Q: The target is a PIN domain-containing protein from Streptosporangium.

Target sequence: MEGDVKQALVLDVSVLTECARGDVGIINLIQQFDADRKPLIIPAMAVTGATVELGGDQDQLAVVSGLCRLDSANLTAVSDFKDGVEVGQVLIEVESCTTPWDAHAVTEALLHRCPILTTDYARWKGIVQDLSGGLTIVEIADLGE

Starting minibinder: MKKKRYLIIAFKDGRFLAFEVESEDGNFDEMTEEAKEELGDDFSLSVIKVKPKNTMKKLAELLDEALDLYLR

The two are predicted to dock like this:
Amino acid sequence: MEGDVKQALVLDVSVLTECARGDVGIINLIQQFDADRKPLIIPAMAVTGATVELGGDQDQLAVVSGLCRLDSANLTAVSDFKDGVEVGQVLIEVESCTTPWDAHAVTEALLHRCPILTTDYARWKGIVQDLSGGLTIVEIADLGE
Amino acid sequence: MKKKRYLIIAFKDGRFLAFEVESEDGNFDEMTEEAKEELGDDFSLSVIKVKPKNTMKKLAELLDEALDLYLR
Repeated sequence: MEGDVKQALVLDVSVLTECARGDVGIINLIQQFDADRKPLIIPAMAVTGATVELGGDQDQLAVVSGLCRLDSANLTAVSDFKDGVEVGQVLIEVESCTTPWDAHAVTEALLHRCPILTTDYARWKGIVQDLSGGLTIVEIADLGE
Repeated sequence: MKKKRYLIIAFKDGRFLAFEVESEDGNFDEMTEEAKEELGDDFSLSVIKVKPKNTMKKLAELLDEALDLYLR
């Protein structure tokens, strides 16, 4: 623990929804990250976006809740004026960033200087271009059967 | 004959693409074509052979190494 610093990852909406839908590969990878004590940053607005995409399904949202309770997980809020302005500024300045949940993920990734983990690079393609290389994306494709 | 299982991380310009592929005896031609289509030319590639029970551990380790190397 002491002196052992792991690179953090921001989980985007797609990671939350794939876990919620039962993608065993992504679930197992996240559990491995947690076992390794890798910091996992879950933007609160990504939970909002996942809720929308899952249609509020209670069983699927229970999985998202479980991810937020992992020992290495940190559910990060938009809790004060400054937080709200920062999310809004991303939506203004990054033309391809059209949802607040992606904007919140961007603010967290830039704040913590860490990558965004995704299963859907199309979500980030324009955003990365608009930010001129300041954002790193780790895309996990199909992890087998 | 059973196919072998491999983890691949391809990297270019701040984009990491991680995926698993099955191939007979280390034939990577199809894997290279896919990474080329997604990332174009001039990408870095890391490949490691895995077994089903240690795939996620090896992927997490390989990702940490790649991020440490390319993001420092």

A: All structures and binding effects here are model predictions, with no experiment behind them.

Q: What does R15M+A18R do?

A: It is predicted to destabilize the complex greatly, leaving no reliable pose. In the baseline's second strand, Arg15 lies against the target's Tyr121 and forms a salt bridge with its Glu139, which methionine cannot do. The binder's Ala18 makes backbone hydrogen bonds to target Glu139 and Ala141, and arginine may crowd that pairing.

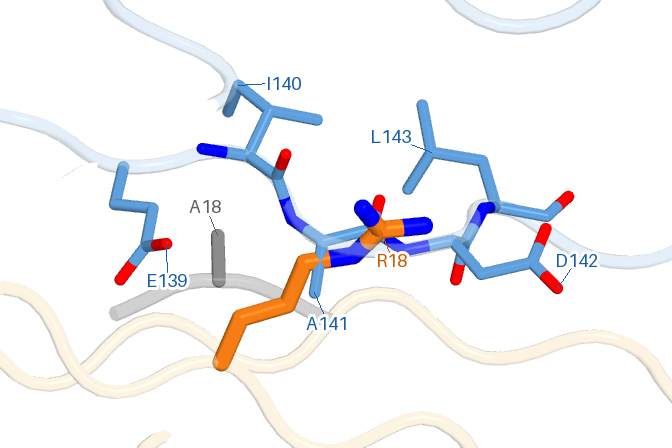
A18R laid onto the earlier pose near target Glu139 to Leu143, with the old side chain gray, the new one orange and target residues blue. Each close-up shows one of several predicted models, with close polar atoms joined by dashes; the text counts only contacts that most of the models share.

Q: And F16G+E20R?

A: This mutant scores far below the baseline, and its placement is uncertain. The binder's Phe16 covers target Thr136 and Val138 while pairing with the backbone of Ile137 and Glu139. Glycine removes the ring and probably loosens the strand. Binder Glu20, which touches target Leu143, also reverses charge, so blame cannot be assigned.

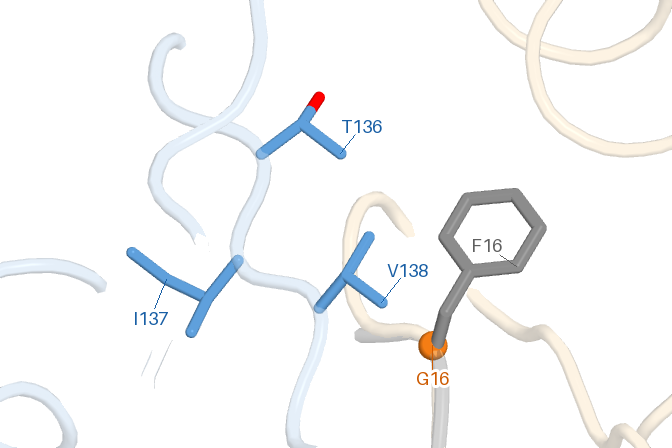
F16G beside target Thr136, Ile137 and Val138.

Q: How does E20Q+K57E+L59R fare?

A: It is a much poorer predicted binder, without a dependable pose. In the binder's second helix, Lys57 only grazes target Gln32, but Leu59 rests against target Leu29 and Leu143. A charge among those leucines seems likelier to hurt than the mild Gln20 edit.

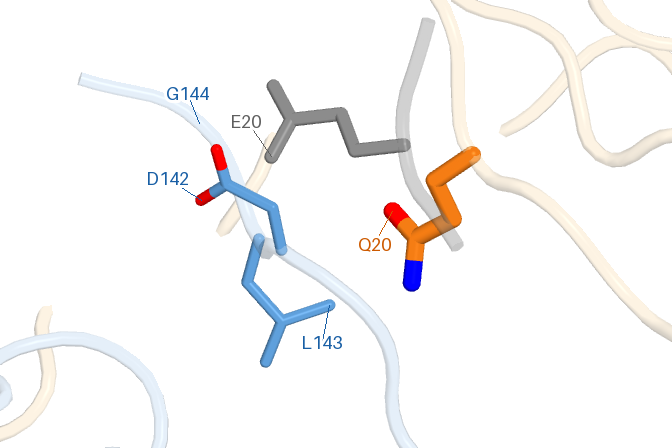
E20Q laid onto the earlier pose near target Asp142, Leu143 and Gly144.

Q: What about F16Y+E20D?

A: It is expected to reduce affinity, and the docking becomes unclear. The binder's Tyr16 may bring a hydroxyl into a snug site by target Val138, while its shorter Asp20 holds a charge closer to the paired backbones.

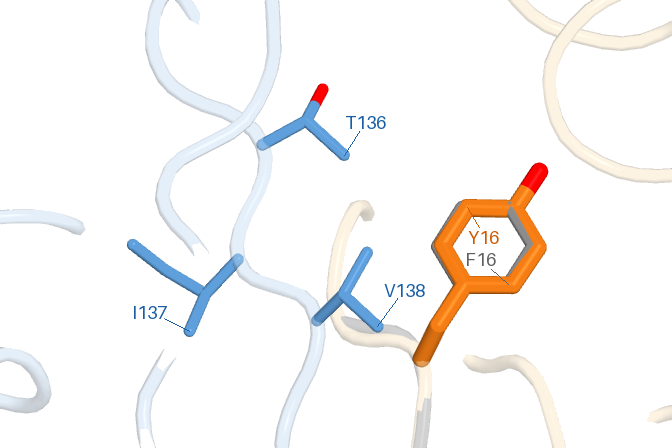
F16Y beside target Thr136, Ile137 and Val138.

Q: And F16R+L17R?

A: The mutant scores far below the baseline and finds no convincing position. It gives up the Phe16 ring and Leu17, which leans on target Glu139. Arginine might suit that glutamate, but probably not the nonpolar Val138 nearby.

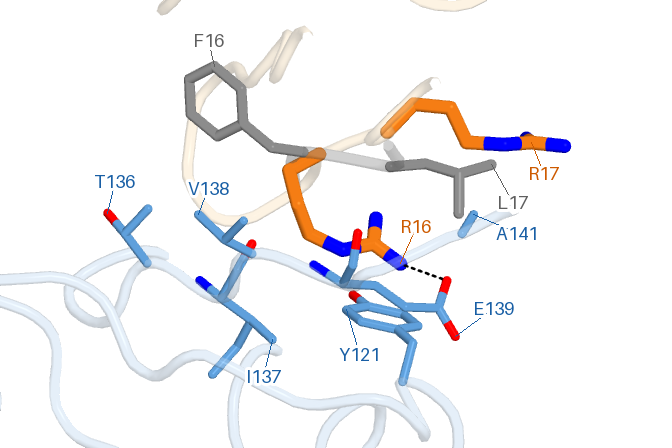
F16R+L17R near target Tyr121, Thr136 to Glu139, and Ala141.

Q: What happens with A18L+F19Y?

A: It is predicted to stabilize the complex and becomes the baseline. The binder's Leu18 keeps alanine's backbone bonds and now reaches target Val138, plausibly filling nonpolar space. Its Tyr19, like the phenylalanine, only brushes target Ala141 to Leu143. Binder Lys57 also settles against target Gln32.

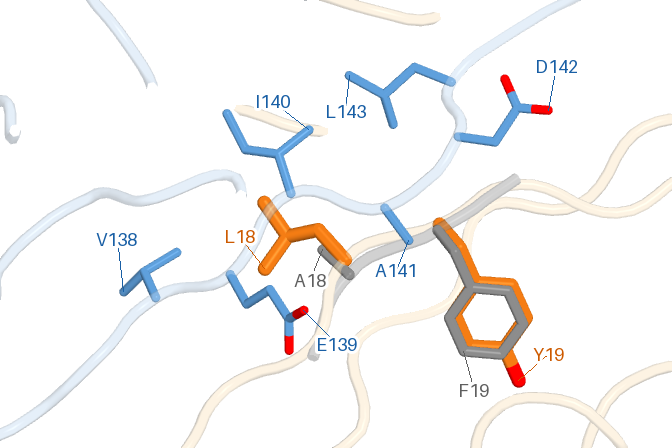
A18L+F19Y along target Val138 to Leu143.

Q: What about L18R+L63D?

A: A large drop in affinity is expected, with no trustworthy pose. Both binder leucines touch target Val138, and Leu63 also meets target Phe33. Burying charges on this greasy patch is probably costly.

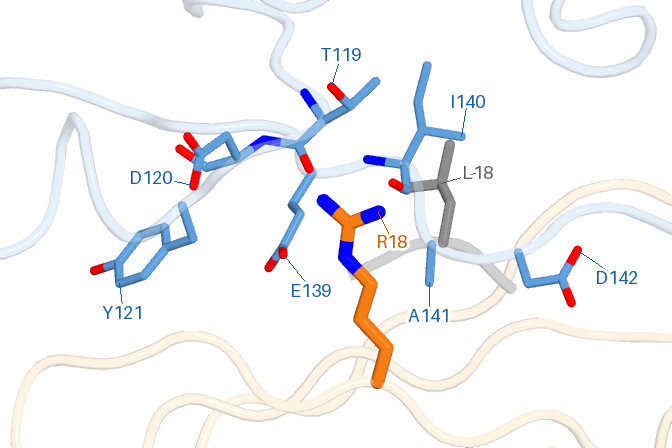
L18R laid onto the earlier pose near target Thr119 to Tyr121 and Glu139 to Asp142.

Q: And G14V?

A: It scores level with the baseline, so Gly14 stays. In this binder loop, valine retains the backbone bond to target Ile137 and adds contact with target Val128 and Gly133, to no evident benefit.

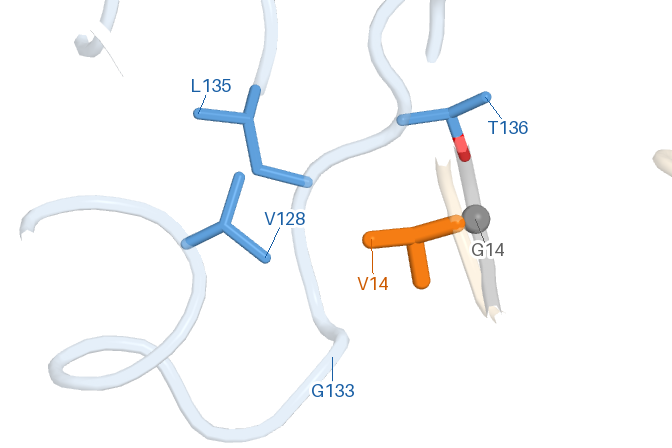
G14V near target Val128, Gly133, Leu135 and Thr136.

Q: How does L17Y do?

A: This single edit makes a far poorer predicted binder, with no settled pose. The binder's Leu17 lies against target Glu139, and a large, rigid ring may not fit there.

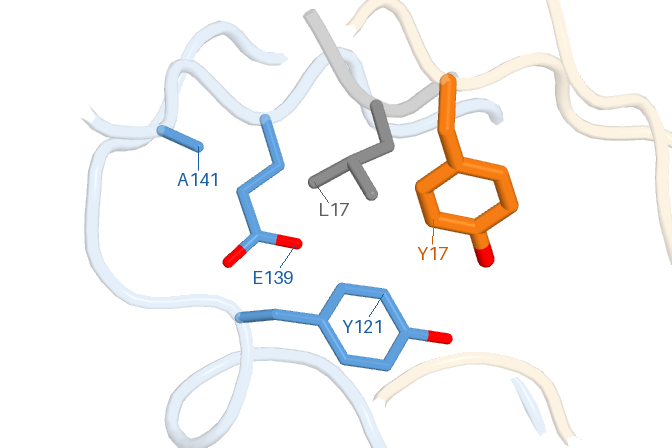
L17Y laid onto the earlier pose near target Tyr121, Glu139 and Ala141.

Q: And F16W+Y19K?

A: It scores below the baseline. The binder's Trp16 preserves the backbone bonds and the contact with target Val138, but loses target Thr136, perhaps through a poorer fit. Binder Lys19 now touches target Asp142 and Leu17 reaches target Ala141, without making up the difference.

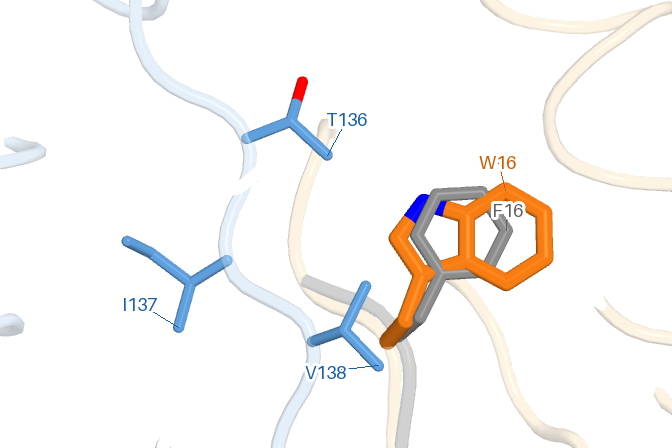
F16W beside target Thr136, Ile137 and Val138.

Q: What does E20A+E61K+D64E do?

A: It is expected to enhance affinity greatly, and all three edits carry forward. The binder's Glu20 sits near target Glu145. Alanine removes that likely repulsion, still touches target Leu143 and gains a backbone bond to target Asp142. Binder Leu18 also reaches target Ile140 and Asp142.

On the helix, Asp64 forms salt bridges with target Lys6 and Lys38. The longer Glu64 keeps the Lys38 bridge, rests against Lys6 and hydrogen-bonds to the backbone of target Gln7. Binder position 61 has no lasting contact either way. No edit can be credited alone.

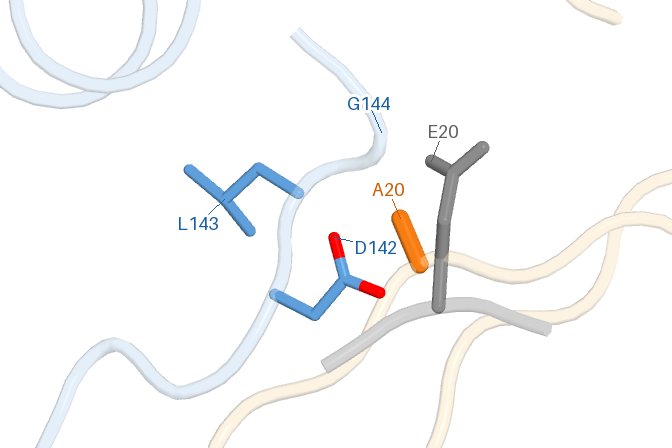
E20A beside target Asp142, Leu143 and Gly144.

Q: And L62H?

A: The mutant is a better predicted binder and becomes the baseline. Neither residue holds a contact with the target, so the interface does not explain the gain.

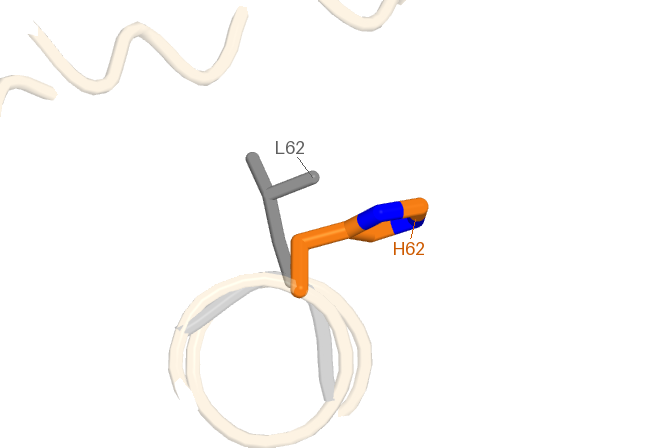
L62H, with no target residue close enough to draw.

Q: What about K57H+E64K?

A: It is predicted to destabilize the complex severely. The binder's His57 adds a hydrogen bond to target Gln32, but Lys64 loses all of glutamate's contacts, probably repelled by target Lys6 and Lys38. Further along the helix, Leu71 comes away from target Gln7 and Pro115.

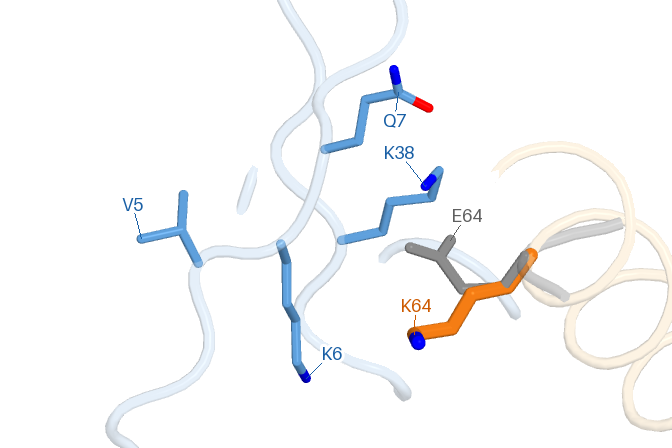
E64K near target Val5, Lys6, Gln7 and Lys38.

Q: And R5T?

A: Predicted affinity is essentially unchanged, and Arg5 stays. In the binder's first strand, it only skims target Glu145, so threonine has little to lose. Binder Leu17 also slips off target Glu139 without apparent cost.

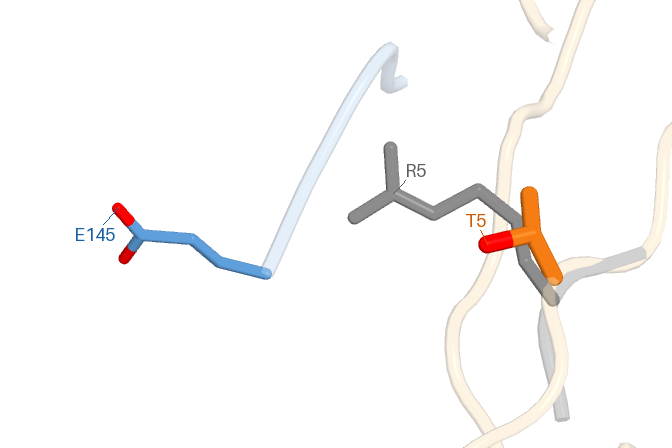
R5T near target Glu145.

Q: How does N54D+R72N fare?

A: It scores above the baseline and replaces it. Neither new loop residue contacts the target steadily, and Arg72's salt bridge to target Glu2 is lost, as is Leu18's bond to target Asp142. Elsewhere, binder Arg5 bonds to the backbone of target Leu143, and binder Leu59 gains contact with that leucine. Any benefit may therefore be indirect.

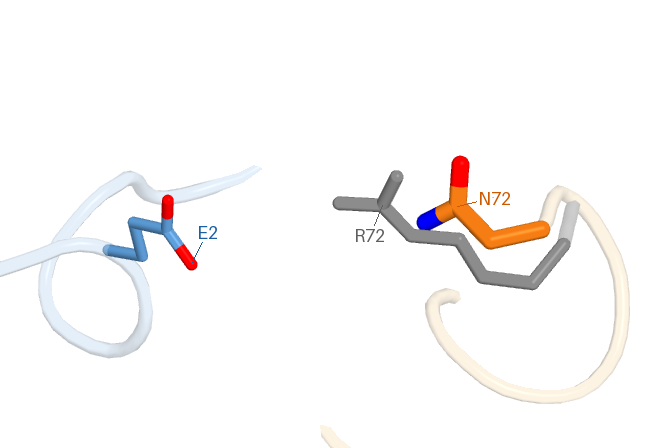
R72N near target Glu2.

Q: And R5K+L71A?

A: It is expected to reduce affinity. In this baseline, Arg5 has its bond to target Leu143 and a salt bridge with target Glu145, and lysine keeps neither. Binder Ala71 is too short to reach target Gln7 and Pro115. Since threonine at position 5 was neutral earlier, losing Leu71 may matter more, though Arg5 was less engaged then.

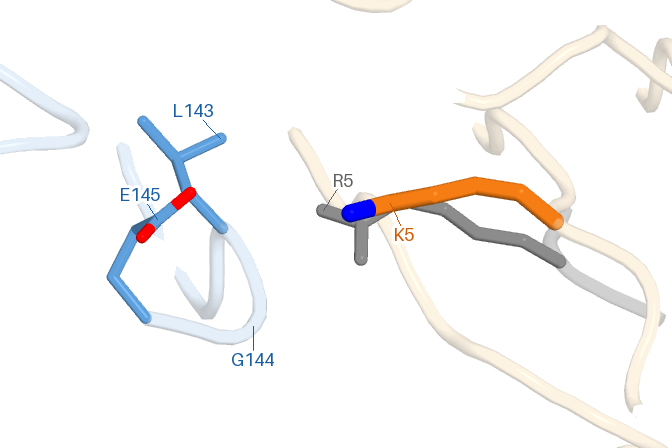
R5K near target Leu143, Gly144 and Glu145.

Q: What about Y70V?

A: It scores about the same as the baseline, which keeps Tyr70. Valine drops the contact with target Thr136, suggesting that this contact adds little.

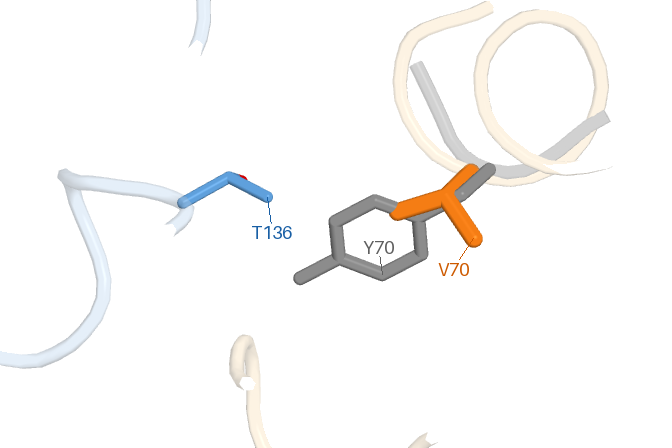
Y70V near target Thr136.

Q: Which design is best overall?

A: The one carrying A18L+F19Y+E20A+N54D+E61K+L62H+D64E+R72N. It is a far better predicted binder than the start, with a confidently modelled interface.

Its sequence: MKKKRYLIIAFKDGRFLLYAVESEDGNFDEMTEEAKEELGDDFSLSVIKVKPKDTMKKLAKHLEEALDLYLN

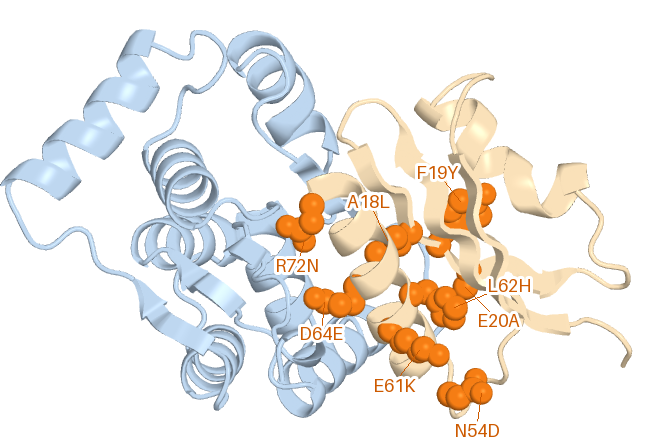
The final complex, with the target pale blue, the binder pale orange and side chains that differ from the start as orange spheres.

Q: What does this target want from a binder?

A: The predictions favor a strand, binder positions 14 to 20, that pairs with the target's backbone from Ile137 to Asp142. Its best version has Arg15 for the target's Glu139, Phe16 and Leu18 over the target's Val138, leucine rather than tyrosine at 17, and a small, uncharged residue at 20.

Alongside it, they favor a helix whose nonpolar Met56, Leu59, Ala60 and Leu63 cover the target's Leu29, Phe33, Val138 and Leu143. The binder's Leu67 and Leu71 reach target Pro115, and an acid at 64 meets the target's lysines.

They disfavor mutants that replace Phe16, put charges at binder positions 18, 59 or 63, or place lysine at 64, though each of these came with other edits. Extra contacts alone, as with valine at 14, need not improve predicted binding.